Tuning a minibinder against a Variovorax DUF2384 protein

A phenylalanine on one of the target's helices sat amid a cluster of binder side chains when this work began. The target was a DUF2384 domain-containing protein from Variovorax, possibly a single domain of it, and the binder was a helical miniprotein of 93 residues. All structures and binding changes described here were computed, not observed in an experiment.

Target sequence: MLDLARQIFDVIDGRQALSPTKFIEMVDLDLDAFAINAHVHRSTITRSPTAQNIQSHIRATLQVLAAVMKTSGGDLQPAIFWYRNESLAAFDHKTAEALVAEGRAADVLDLLASYQTGFVG

Starting binder: HEEEASAGGLSAAQVRYLIEKVEKLVEIIEALYAKVRSKITPEQREEIEAKLAEAKELLKKIDRGHVTFEELRRLFHIVFALDFALYYYEQQN

Structure prediction before any mutation:
Amino acid sequence: MLDLARQIFDVIDGRQALSPTKFIEMVDLDLDAFAINAHVHRSTITRSPTAQNIQSHIRATLQVLAAVMKTSGGDLQPAIFWYRNESLAAFDHKTAEALVAEGRAADVLDLLASYQTGFVG
Amino acid sequence: HEEEASAGGLSAAQVRYLIEKVEKLVEIIEALYAKVRSKITPEQREEIEAKLAEAKELLKKIDRGHVTFEELRRLFHIVFALDFALYYYEQQN
């Protein structure tokens, strides 16, 4: 997580913060997808990039991606594919992306932790 | 004009890159399996070997210009399921 966060830090309005633009580029999203996931209007991303909900959404996403990368050789792109496309049976076949957008990143992290201590089907 | 990302928003170049990464993951999985094979039951071995065989057959059959999104999803599902399970088995010792 720290290495991913360091890649997208920027100075915004005199403060160090996570850059939504760098994040979008890193995970190969588009602006509309990010706006939906973070529950903001598209214009908020450019006008208020340090908004708490934007910052916490980016942070939660990076936590999940880092956890997946930990077990899979450290490559970001496979982790992004899993994050966006794997249907999680334990969570009504929602993707990790959908769960993070719902504020449930902790549930995804708990699931990933259970794989490391429990059985995976 | 570019072909719209027909495989779930991915270009043909992005799909090819992902397949290369999956091939690397399969190598990691095979190395993990070799380490843990003696620690797990015959039933677990059979399931892992069947899933590995399926992943390898998908990789052989995938025409990188013609892979469907569902084939990609199935491949990644298998590979990550194996990776998570084998990582757990390795940690038991």

That phenylalanine, the target's F81, was ringed by the binder's L10, L18, F69, L72, R73 and F76. The binder's first helix also reached target residues D28, S72, D75, Q77 and P78, while its third ran past T71 and W82 toward L112 and Y115. Every mutation below was made in the binder and judged against the running best, initially the starting design.

Against the running best, the Y17F+L72N+F84N variant lost heavily on predicted affinity. Y17, in the first helix, had touched the target's Q77. In the third helix, L72 had met target F81, and F84 had rested on T71, W82, L112 and Y115. The variant could not be placed reliably on the target. Putting small polar amides at two hydrophobic contacts was a plausible cause, though no single mutation could be blamed.

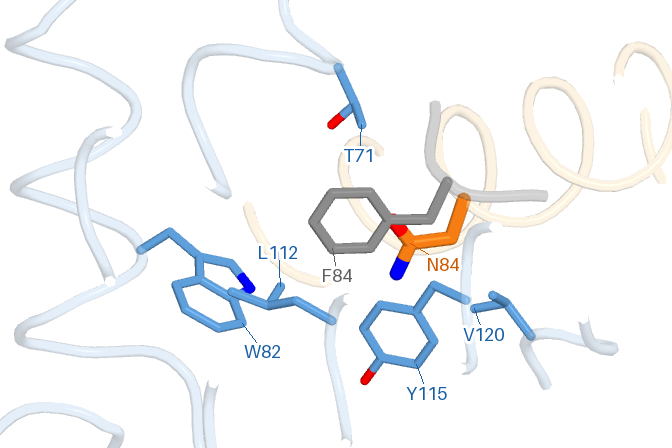
F84N, laid onto the earlier pose, near target T71, W82, L112 and Y115, with the old side chain gray, the new one orange and target residues blue. In every panel, a dashed line is a polar contact in that particular model; only those that persist from model to model count as bonds in the text.

For the F80M variant, predicted binding persisted essentially unchanged. F80, in the third helix, had contacted the target's V68, S72, P78 and W82, and methionine kept all but V68. A flexible hydrophobic chain apparently could stand in for the ring, but with no gain it was not kept.

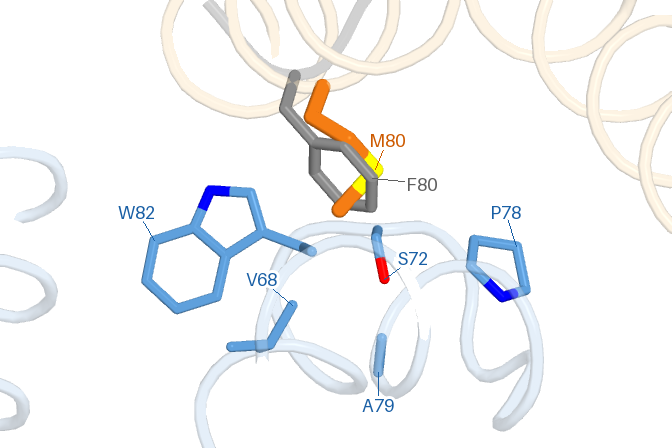
F80M beside target V68, S72, P78 and W82.

The Q44I variant was predicted to bind about as well as the running best. Position 44 lay in the second helix, and neither side chain made a lasting contact with the target. The salt bridge from binder K24 to target D75 disappeared, as it had with F80M, suggesting that it contributed little.

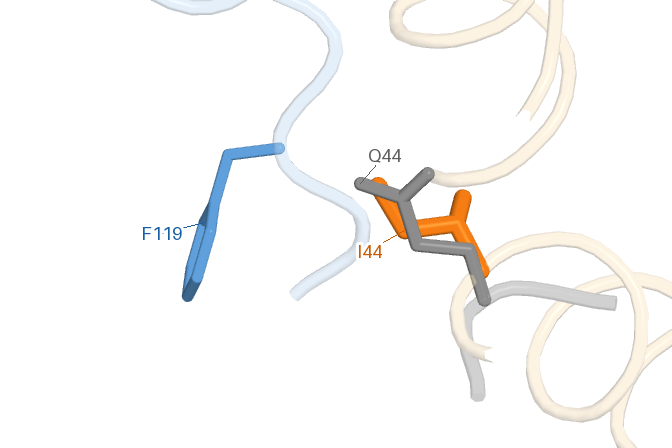
Q44I with target F119.

With L10S in place, the binder matched the running best in predicted affinity. L10 had reached the target's F81 from a loop before the first helix. Serine gave up that contact and the binder shifted its pose, so this outlying leucine seemed dispensable.

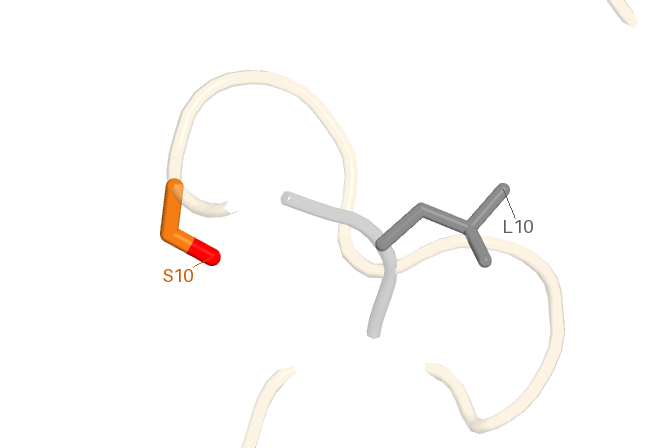
L10S, with the old binder laid onto the new pose and no target residue close enough to draw.

F84Y was flagged for a predicted loss of affinity. Tyrosine still touched the target's T71, L112 and Y115, but lost phenylalanine's contact with W82. The added hydroxyl may have made the ring a less natural fit for this largely hydrophobic patch.

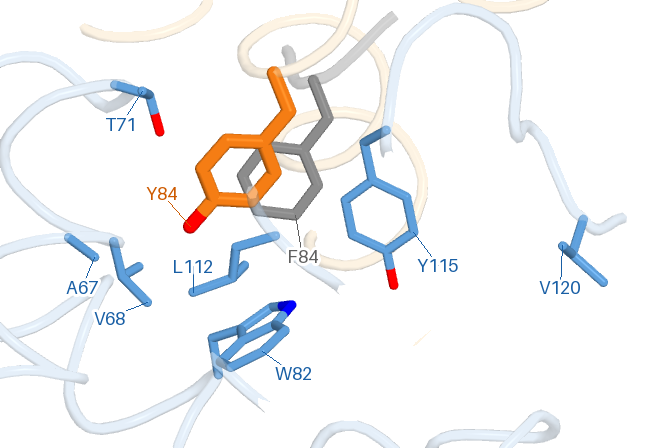
F84Y among target T71, W82, L112 and Y115.

Against the running best, the D83L variant won on predicted affinity. D83, in the third helix, had hydrogen-bonded to the target's T71 and touched S72. Leucine lay against T71 without that bond, and the binder's K24 again lost its salt bridge. A carboxylate is costly to strip of water, and one hydrogen bond may not have repaid the cost, whereas leucine could simply cover threonine's methyl group. D83L was carried forward.

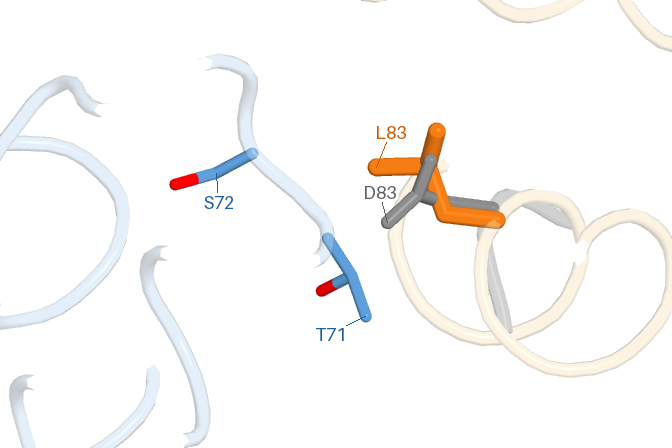
D83L beside target T71 and S72.

For the F76H variant, predicted binding deteriorated sharply. F76, in the third helix, had lain against the target's P78 and F81. Histidine kept both, reached W82 and hydrogen-bonded to the P78 backbone, while binder L25 lost target S72 and other contacts formed elsewhere. The added contacts did not explain the loss. Perhaps the proline and phenyl rings needed a nonpolar partner more than a hydrogen bond.

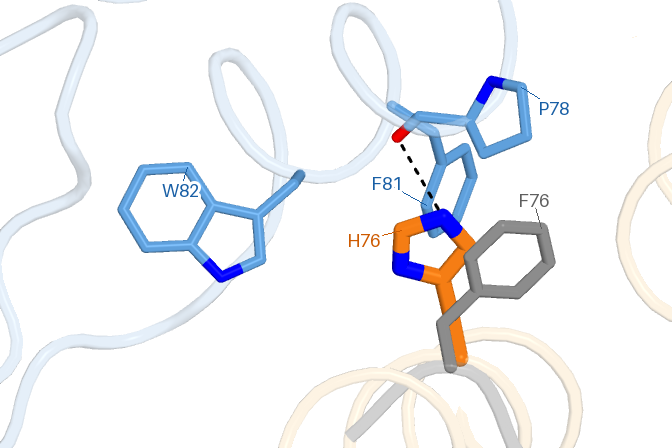
F76H with target P78, F81 and W82.

The F76P+H77F+A85K variant was expected to bind far less avidly than the running best. It removed the ring facing target P78 and F81, abolished H77's hydrogen bond to target E86, and put a charge at position 85, which had made no regular contact. No dependable binding pose emerged. Proline lacks a backbone NH and may have disrupted the third helix, but the three effects could not be separated.

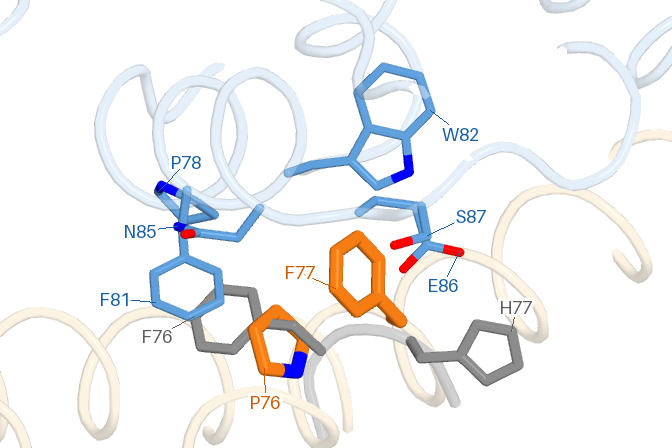
F76P and H77F, laid onto the earlier pose, near target P78, F81, W82 and E86.

With F84Y in place, this time alongside D83L, the binder matched the running best in predicted affinity. Tyrosine touched the target's T71 and Y115 but neither W82 nor L112. Meanwhile, binder L10 and Q14 regained contacts with target F81 and D28 that had lapsed in the running best, which may have offset the loss. Tyrosine's cost evidently depended on its context, and as it helped in neither setting, F84 stayed.

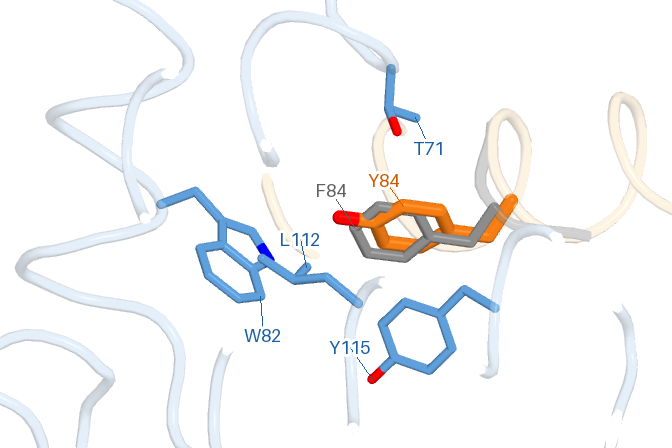
F84Y in the D83L background, with target T71, W82, L112 and Y115.

Y88R was flagged for a predicted gain in affinity. Near the end of the third helix, Y88 had touched T117 and G118 in the target's tail. Arginine touched only G118, and binder R73 lost its hydrogen bond to the backbone of target N85. These contacts did not account for the gain, although a flexible, charged chain might suit this edge better than a ring, particularly on a target with a net negative charge. Y88R joined D83L in the running best.

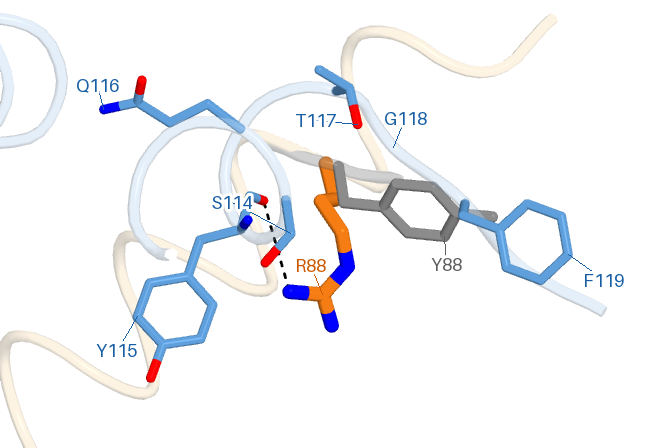
Y88R beside target Q116, T117 and G118.

Against the running best, the L18I variant lost by a wide margin on predicted affinity. From the first helix, L18 had reached the target's Q77 and F81, whereas isoleucine held neither. Binder L25 and Y87 also lost contact with target S72 and T71, although R73 recovered its hydrogen bond. Isoleucine is leucine's isomer but branches closer to the backbone, so shape probably mattered here beyond hydrophobicity alone.

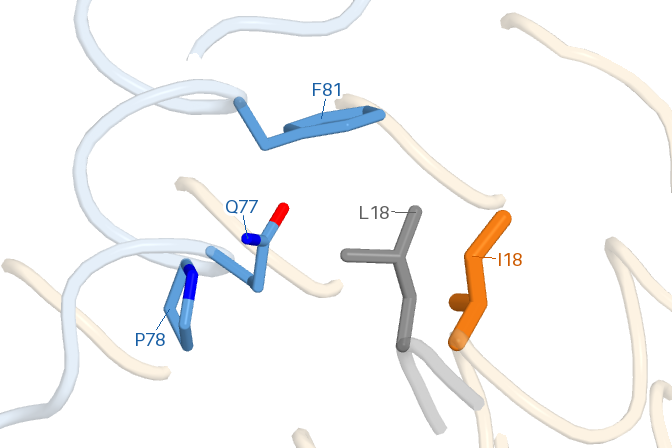
L18I with target Q77, P78 and F81.

For the K21I+F76K+F80Q variant, predicted binding deteriorated severely. K21, in the first helix, had formed a salt bridge with target D75 and touched P78, which F76 and F80 also covered. The modelling found no convincing arrangement for the complex. Removing a charge pair while turning two hydrophobic contacts polar probably mismatched this whole region, though each mutation's share remained unknown.

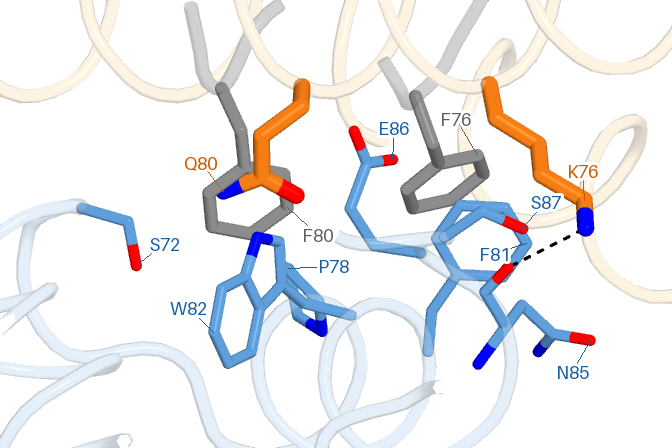
F76K and F80Q near target S72, P78, F81 and W82.

The K60A variant was expected to bind about as well as the running best. Like position 44, position 60 belonged to the second helix and did not engage the target before or after mutation, which fitted the lack of effect.

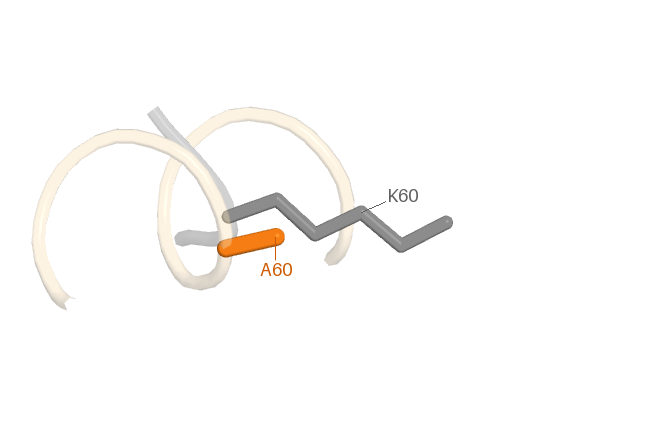
K60A, with no target residue close enough to draw.

With F69S in place, the binder underperformed the running best in predicted affinity. F69, early in the third helix, had leaned on the target's F81, and serine no longer held any target contact. Losing that aromatic cover was the likely cause.

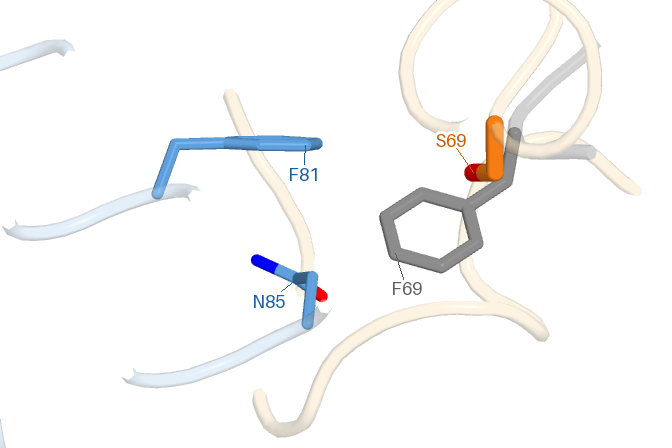
F69S near target F81 and N85.

L72Q was flagged for a large predicted loss of affinity. One helical turn beyond F69, L72 had nestled against target F81, which glutamine only grazed. A polar amide seemed a poor partner for the phenyl ring, in keeping with the earlier loss of the variant containing L72N.

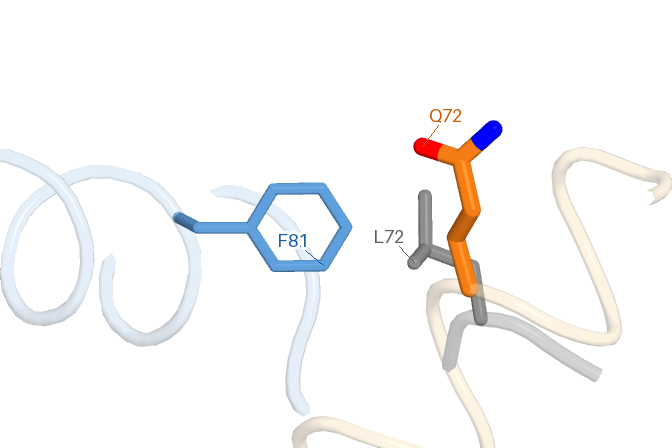
L72Q facing target F81.

Against the running best, the R16L+I28M+Y87K variant won on predicted affinity. In the first helix, position 16 stayed clear of the target, while M28 settled against target S72 and G73, where I28 had only brushed G73. In the third helix, K87 kept Y87's contact with target T71 but lost Q116. Methionine's longer reach offered a plausible explanation, but no mutation was tested alone to earn the credit. All three were kept.

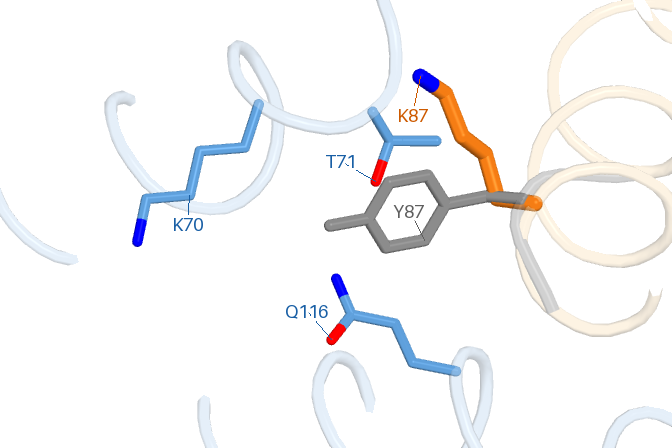
Y87K beside target K70, T71 and Q116.

This variant was the best overall, carrying R16L+I28M+D83L+Y87K+Y88R. Its interface was modelled with confidence, and its predicted binding was far better than the starting design's.

Final binder: HEEEASAGGLSAAQVLYLIEKVEKLVEMIEALYAKVRSKITPEQREEIEAKLAEAKELLKKIDRGHVTFEELRRLFHIVFALLFALKRYEQQN

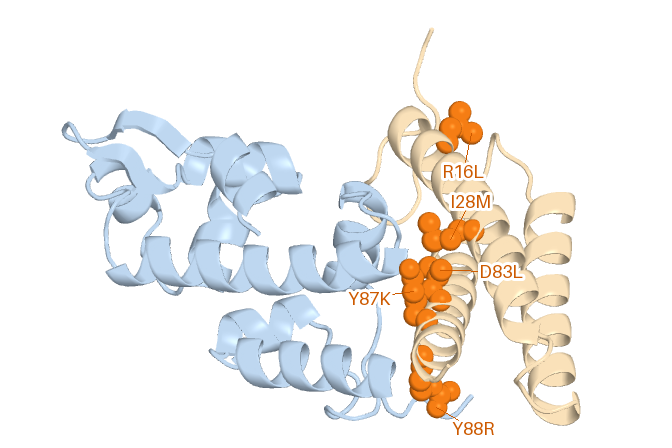
The final complex, with the target pale blue, the binder pale orange and the side chains changed from the start shown as orange spheres.

For this target, the predictions favored a hydrophobic core around its P78, F81 and W82. On the binder, that meant leucine at 18 and 72, phenylalanine at 69 and 76, and phenylalanine or methionine at 80. Phenylalanine was also the safer choice at 84, facing target W82, L112 and Y115, and leucine was preferred to aspartate at 83, beside target T71 and S72.

At the rim, the predictions favored arginine over tyrosine at binder position 88, and L16, M28 and K87 as a set. The best design also kept polar links from its Q14, K21 and H77 to target D28, D75 and E86, although none was tested alone. Binder positions 10, 44 and 60 tolerated change without predicted benefit. The changes to avoid were polar side chains at 69, 72 and 76, even one that added a hydrogen bond, isoleucine at 18, and probably proline within the third helix.